# Mutating a minibinder against a MORN repeat protein

The target is a MORN repeat-containing protein from Eubacteriales, possibly a single domain of it. The site spans strands, their connecting loops and a helical stretch.

Target sequence: MEILSSSEVISKGVEFIGEVCFSGEYGEQVYTKEDYEGGVPIEGILYEKYENGNLAYYAFYHEGIPQGQRVRFYPSGRVKSYCIMDAGTVDGYYTEWYENGNIKCTKYCKYGLTIQMKEYDIQGNIAAEKKELKDSEKSIFEKRKRLYG

Starting 87-residue minibinder: GEEEFLRYYQEVVDGVEDLSLLISVADDVAEREELSPEQKANIMAVLLRQAAAKGLFKSRRRLRTFFEGFLRKIGKYSEEIVEDFMR

The predicted pose of the binder on its target:
């Protein structure tokens, strides 16, 4: 909801510039550097910039795992997407915009799956819609609900 | 077969919004006794490219790390396989 300014992100955050390291079986936890070199899990804001200096995204981390806002930007600085992460999982509403500021899609997510979605063309007409979990998604959804719910 | 499983997982990955869920998908692929390790690697390579196209990986390094982890899990890790995937 409350998107941070670029200056606030840069002043408070850690830039992802290739120095960070990944831990865990699939590299899911983010560290400032290798643990044996004194690295610690990322805490607070992690961000990246485009070549032009504008933010590409920022995300909040807790103990190296996404927790809180995850915001992406177009190279122009216009917001591209917004969601809230809870323990590495997208939780609740996800919004994405076209660069002109029109809504591109809205999603409602639980346990990292999109439950409901509306996608719009650039004129604002509904181009696609998802009203419920697909049958193919139900098994993994229930498994994750049991683990995290 | 392999093609049927790939289609199923691609439908699931279409709805994936985070790395945590993608890990659950990867673990589910790895557990399939119906699939050879080679088939599992082929399926995961496709799924990871799909996930990357969705923006789930912030860098090619994260993408590589994920695939390496998967390959180690199924006992198929080799630098050659990883380099071919990253090409």
């Amino acid at each position: 909801m409350e998107i941070l300014s670029s200056s606030e992100v840069i002043s408070k955050g850690v830039e992802f510039i290739g120095e960070v390291c990944f831990s865990g079986e699939y590299g899911e936890q983010v560290y400032t550097k290798e643990d044996y070199e004194g690295g610690v899990p990322i805490e607070g804001i992690l961000y990246e910039k485009y070549e032009n200096g504008n933010l590409a995204y920022y995300a909040f981390y807790h103990e190296g795992i996404p927790q809180g806002q995850r915001v992406r930007f177009y190279p122009s600085g216009r917001v591209k997407s917004y969601c809230i992460m809870d323990a590495g999982t997208v939780d609740g509403y996800y919004t994405e915009w076209y660069e002109n500021g029109n809504i591109k899609c809205t999603k409602y997510c639980k346990y990292g799956l999109t439950i409901q979605m509306k996608e719009y063309d650039i004129q604002g007409n509904i181009a696609a819609e998802k009203k419920e979990l697909k049958d193919s998604e139900k098994s993994i959804f229930e498994k994750r609900k049991r683990l995290y719910g | 077969g392999e093609e049927e499983f790939l289609r199923y997982y691609q439908e699931v990955v279409d709805g994936v919004e985070d790395l945590s869920l993608l890990i659950s998908v990867a673990d589910d692929v790895a557990e399939r006794e119906e699939l050879s390790p080679e088939q599992k690697a082929n399926i995961m390579a496709v799924l990871l490219r799909q996930a990357a196209a969705k923006g789930l990986f912030k860098s090619r390094r994260r993408l590589r790390t994920f695939f390496e982890g998967f390959l180690r899990k199924i006992g198929k890790y080799s630098e050659e396989i990883v380099e071919d995937f990253m090409r």

All structures and outcomes here are computed predictions rather than laboratory measurements. Each variant is compared with the parent sequence, the best design up to that point.

## A26K

Problem: Binder A26, in helix 2, rests against target Y26. How would A26K change the interaction?

Solution: It is predicted to weaken it greatly. The binder can no longer be placed reliably, perhaps because a long, charged lysine cannot fit where a methyl group meets the ring.

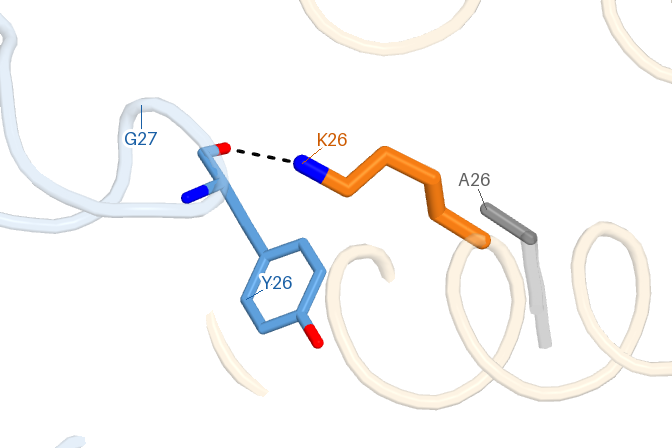
A26K, with the old side chain gray, the new one orange, and target Y26 and G27 blue. In every panel, a dashed line is a polar contact in that particular model; the text follows the consensus of the predictions, so the two can differ.

## F66K

Problem: Binder F66, in helix 4, also lies against target Y26. Does F66K sacrifice predicted binding strength?

Solution: Yes, a great deal. No dependable binding arrangement emerges. Lysine probably replaces useful aromatic packing with a charge that is costly to bury.

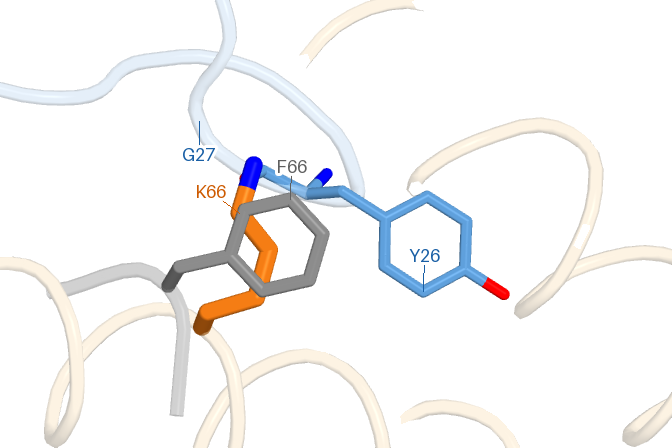
F66K beside target Y26 and G27.

## E17V+D18S+R61Y

Problem: Binder loop residue E17 forms a salt bridge with target K107 and hydrogen-bonds to G112 and T114. Its neighbor D18 and helix 4's R61 hydrogen-bond to the target backbone at V90 and V20, respectively. Is E17V+D18S+R61Y a help, a hindrance, or neither?

Solution: A major predicted hindrance, leaving the binder's placement uncertain. Lost polar contacts may be responsible, but no single mutation can be blamed.

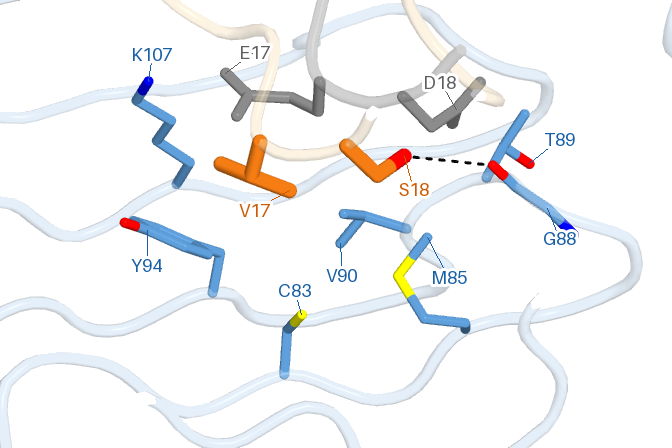
E17V and D18S near target T89, V90 and K107.

## V25I

Problem: Binder V25, in helix 2, only grazes target I140. Does V25I make the binder stickier?

Solution: No, it is modelled as about equally sticky. Isoleucine reaches I140, but backbone hydrogen bonds to target G112 and T114 disappear, possibly offsetting the gain. The starting design remains the parent sequence.

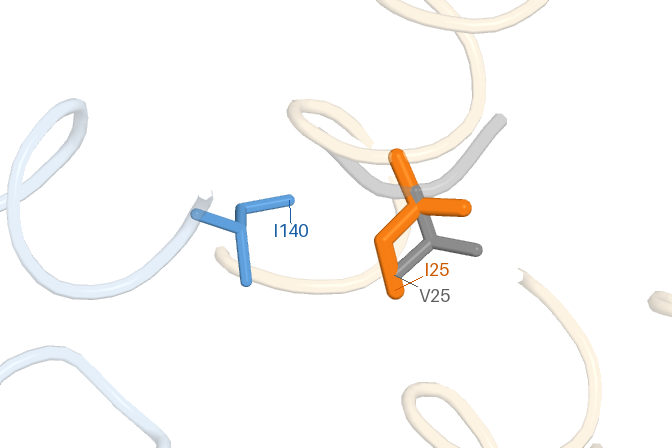
V25I beside target I140.

## K58L

Problem: Binder loop residue K58 touches target Y57 and sits near the positively charged target R70. How would K58L change the interaction?

Solution: It is predicted to strengthen it. Leucine keeps the Y57 contact and probably helps by removing charge repulsion. K58L joins the parent sequence.

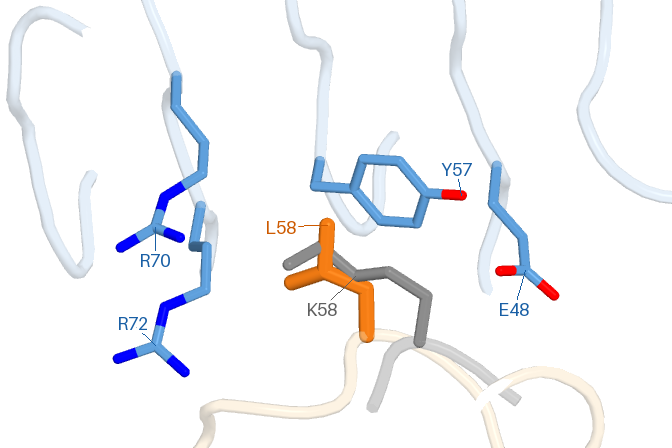
K58L near target Y57 and R70.

## R62Q

Problem: Binder R62, in helix 4, touches target F16 and F22 and hydrogen-bonds to the G27 backbone. Does R62Q sacrifice binding strength?

Solution: No, predicted strength improves greatly. Glutamine retains the F22 and G27 contacts, while binder S20, L58 and R61 gain contacts with target T89, F22 and E34, respectively. A shorter, neutral side chain may let its neighbors settle better. R62Q is carried forward.

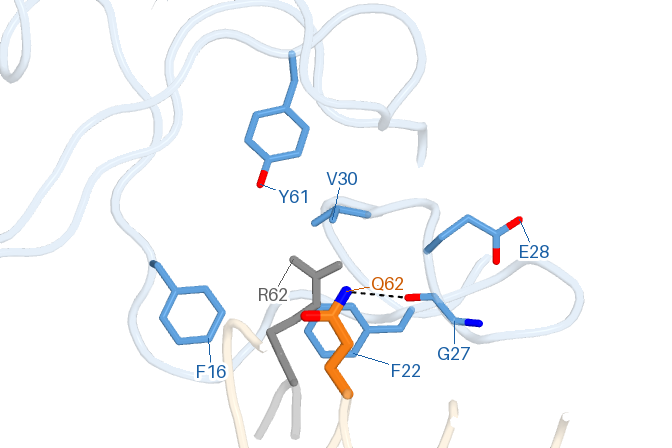
R62Q near target F16, F22 and G27.

## E11D+S20Y+S24E

Problem: Binder E11, in helix 1, hydrogen-bonds to target S136. In helix 2, S20 and S24 hydrogen-bond to target R144, and S20 also to T89. What is the verdict on E11D+S20Y+S24E: help, hindrance, or neither?

Solution: A predicted hindrance, despite new salt bridges from D11 to target K134 and from E24 to target K143 and R144. Binder Y20 trades serine's partners for target E28, I65 and G88. Its bulk may be unwelcome, though its effect is not isolated.

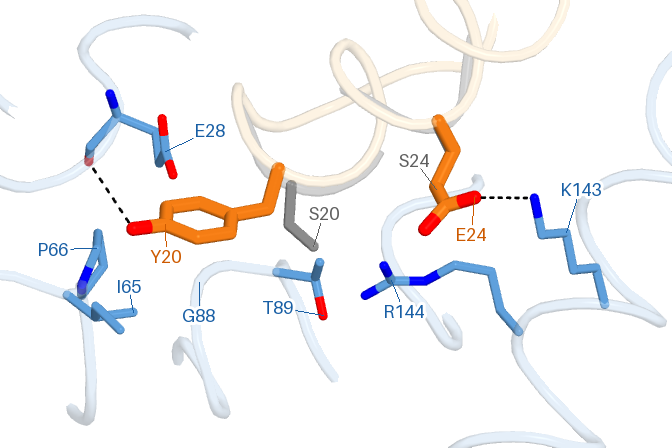
S20Y and S24E near target E28, G88, K143 and R144.

## E17Y+L21I+F66M

Problem: Binder E17 pairs with target K107, helix 2's L21 touches target G112, L113 and R144, and binder F66 meets target Y26. Does E17Y+L21I+F66M make the binder stickier?

Solution: No, it is predicted to be much less sticky. I21 and M66 keep the same partners, while Y17 replaces the salt bridge with a hydrogen bond. Lost charge pairing or poorer shape matching could each contribute.

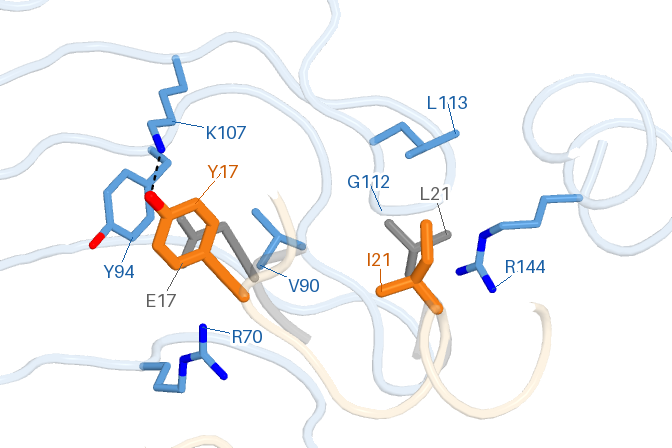
E17Y and L21I near target K107, G112, L113 and R144.

## L58Q

Problem: Binder L58 now nestles among target F16, F22, V30 and Y57. How would L58Q change the interaction?

Solution: It is expected to weaken it. Glutamine hydrogen-bonds to target Y57 and Y61 but loses F16 and V30. This largely aromatic patch seems to favor nonpolar packing over added hydrogen bonds.

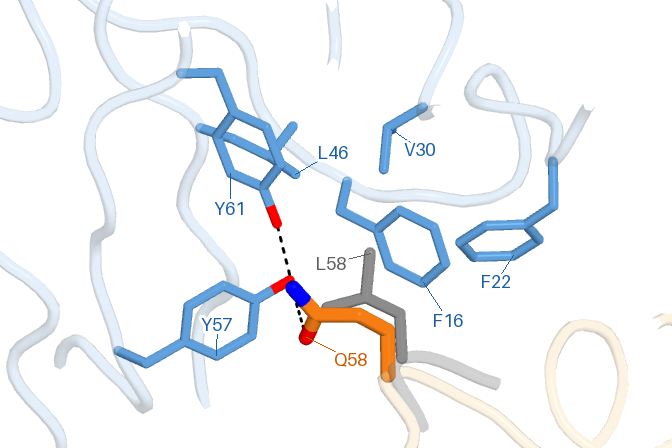
L58Q among target F16, F22, V30, Y57 and Y61.

## L21M

Problem: Binder L21 lies against target G112, L113 and R144. Does L21M sacrifice binding strength?

Solution: No, predicted strength is roughly preserved. Methionine also reaches target Y111 and I140, but nearby contacts are both gained and lost, perhaps cancelling out. The parent sequence keeps leucine.

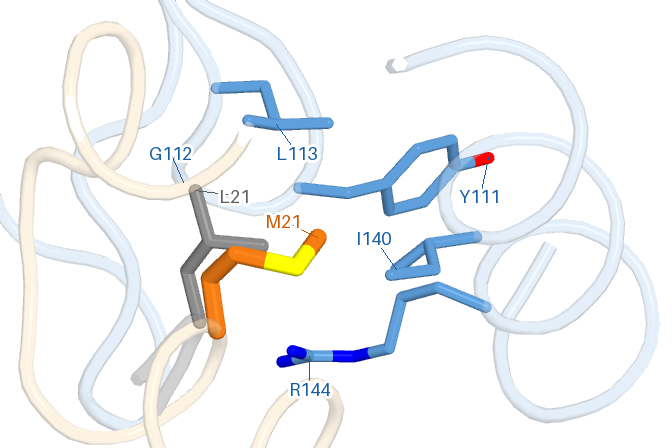
L21M among target Y111, G112, L113, I140 and R144.

## S20G+L21M+S59D

Problem: Binder S20 hydrogen-bonds to target T89 and R144, binder L21 touches target G112, L113 and R144, and binder loop residue S59 meets target F16. Is S20G+L21M+S59D a help, a hindrance, or neither?

Solution: A predicted help. G20 makes a backbone hydrogen bond with target G88, M21 adds target Y111, and D59 adds target F22. Backbone bonds to target G112 and T114 also return, possibly because glycine permits a closer approach. Since L21M alone changes little, the gain likely involves the other mutations or the combination. All three enter the parent sequence.

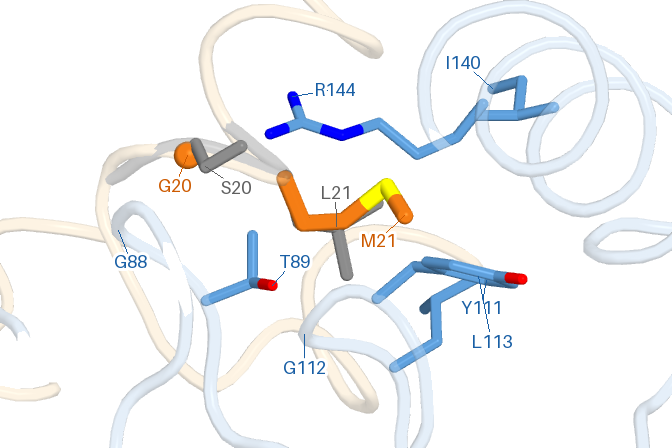
S20G and L21M near target G88, T89, Y111 and R144.

## D18L+D27W+D28W

Problem: Binder D18 hydrogen-bonds to the target V90 backbone. In helix 2, D27 hydrogen-bonds to target Y26, and D28 pairs with target K143. Does D18L+D27W+D28W make the binder stickier?

Solution: No, it is computed to be far less sticky, with no reliable placement. These larger hydrophobic residues probably forfeit polar contacts and may crowd the interface, but this variant cannot separate their effects.

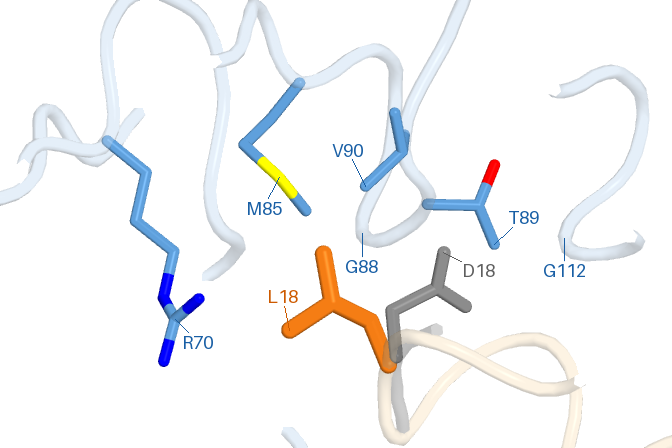
D18L near target M85, G88, T89 and V90.

## E11M

Problem: Binder E11 forms a salt bridge with target K134 and a hydrogen bond with S136. How would E11M change the interaction?

Solution: The prediction is for little change. Methionine touches S136 but makes neither polar bond, suggesting those bonds add little net benefit. E11 stays.

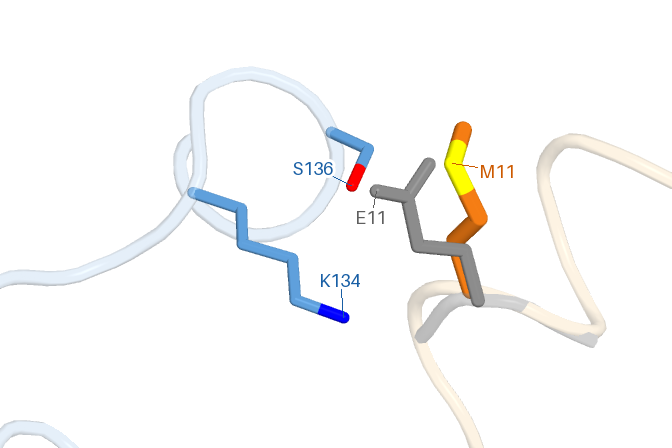
E11M beside target K134 and S136.

## V25R+D27N+F66H

Problem: Binder V25 touches target I140. Binder D27 and F66 both meet target Y26, with D27 near the like-charged target E25. Does V25R+D27N+F66H sacrifice binding strength?

Solution: Yes, predicted strength falls. R25 leaves I140, while N27 and H66 both touch and hydrogen-bond to Y26. Losing nonpolar character at positions 25 and 66 may outweigh the relief of charge repulsion, though individual effects are unresolved.

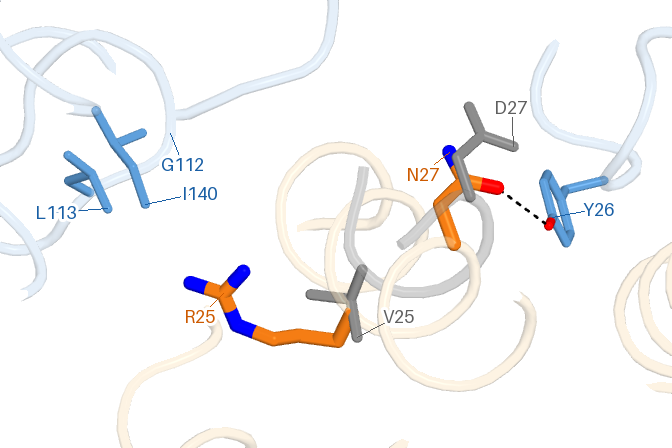
V25R and D27N near target Y26, L113 and I140.

## E11G+D28P+E31I

Problem: Binder E11 pairs with target K134, while helix 2's D28 and E31 form salt bridges with target K143. Does E11G+D28P+E31I help, hinder, or do neither?

Solution: It is predicted to hinder binding severely, and no trustworthy complex emerges. Lost charge pairing could contribute, as could glycine and proline, which tend to destabilize helices.

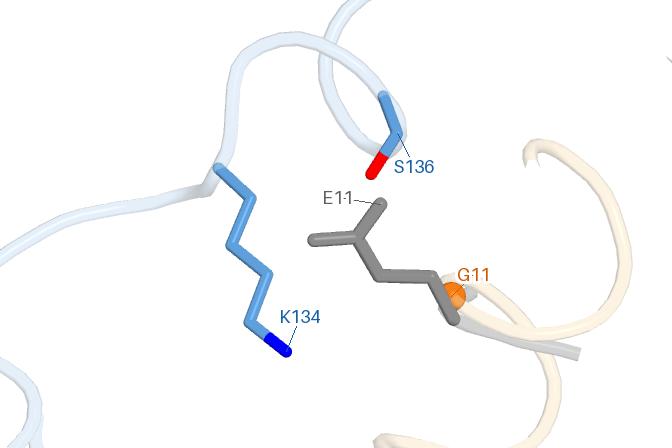
E11G near target K134 and S136, with the variant laid onto the parent sequence's pose.

## Y8Q

Problem: Binder Y8, in helix 1, touches target S136 and hydrogen-bonds to its backbone. Does Y8Q make the binder stickier?

Solution: No, predicted stickiness is about the same. Glutamine only brushes S136, suggesting that tyrosine's contact is dispensable. The parent sequence is unchanged.

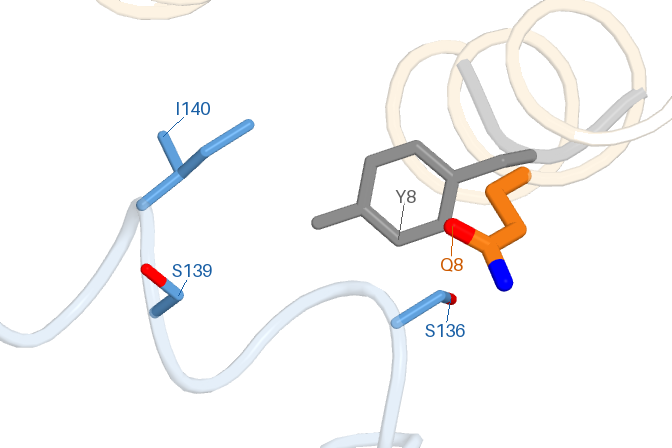
Y8Q near target S136, S139 and I140.

## L58F

Problem: Binder L58 sits against target F16, F22 and Y57. How would L58F change the interaction?

Solution: It is predicted to weaken it. Phenylalanine trades target Y57 for L46, and binder D59 loses target F16. The larger, flat ring probably fits this patch less well than leucine.

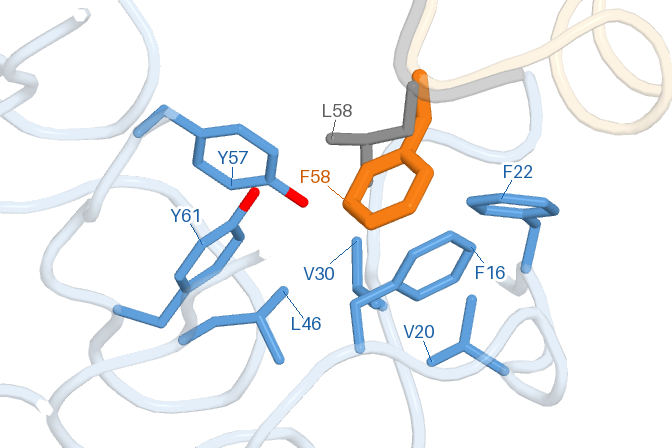
L58F among target F16, F22, L46 and Y57.

## D18L

Problem: Binder loop residue D18 touches target T89 and V90 and hydrogen-bonds to the V90 backbone. Does D18L alone sacrifice binding strength?

Solution: Yes, predicted strength drops sharply. Leucine adds contacts with target M85 and G88 but loses the hydrogen bond. Extra packing apparently cannot compensate for leaving a backbone polar group without its partner.

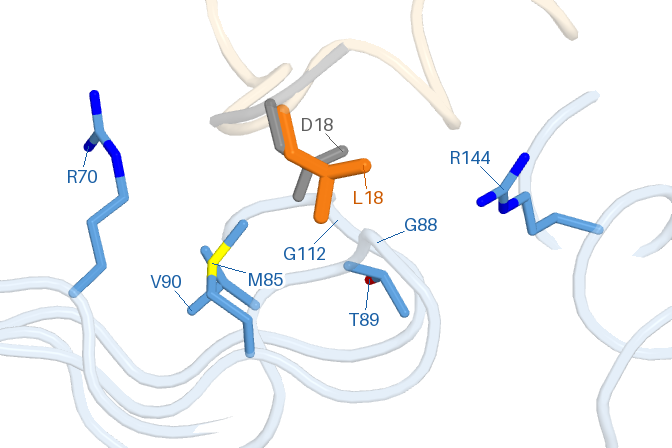
D18L among target M85, G88, T89 and V90.

## S20G+L21M+K58L+S59D+R62Q

The best design overall carries these mutations and is predicted to bind far better than the starting design.

Its sequence: GEEEFLRYYQEVVDGVEDLGMLISVADDVAEREELSPEQKANIMAVLLRQAAAKGLFLDRRQLRTFFEGFLRKIGKYSEEIVEDFMR

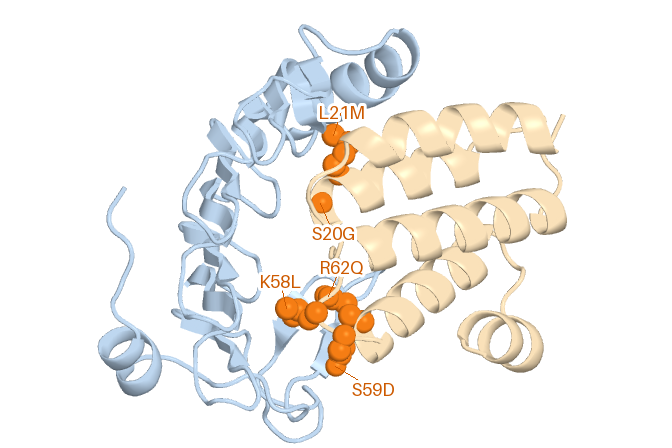
The final complex, with the target pale blue, the binder pale orange, and changed side chains as orange spheres.

## What this target wants from a binder

At the target's aromatic patch of F16, F22 and Y57, the predictions favor a medium-sized aliphatic residue at binder position 58: leucine beats lysine, glutamine and phenylalanine. Nearby, neutral glutamine in place of arginine at 62 gives the largest predicted gain.

Along the target's loops, the predictions favor preserving hydrogen bonds to the backbone, most clearly through aspartate at binder position 18. Glutamate at 17, glycine at 20 together with methionine at 21 and aspartate at 59, and acidic residues at 28 and 31 facing target K143 have support only from combined mutations.

Around target Y26, the predictions favor a small residue at binder position 26 and phenylalanine at 66, with lysine strongly disfavored at either. Binder positions 8, 11, 21 and 25 tolerate the single mutations tried. The predictions argue against adding bulk merely to gain contacts, especially when it costs a hydrogen bond to the target's backbone.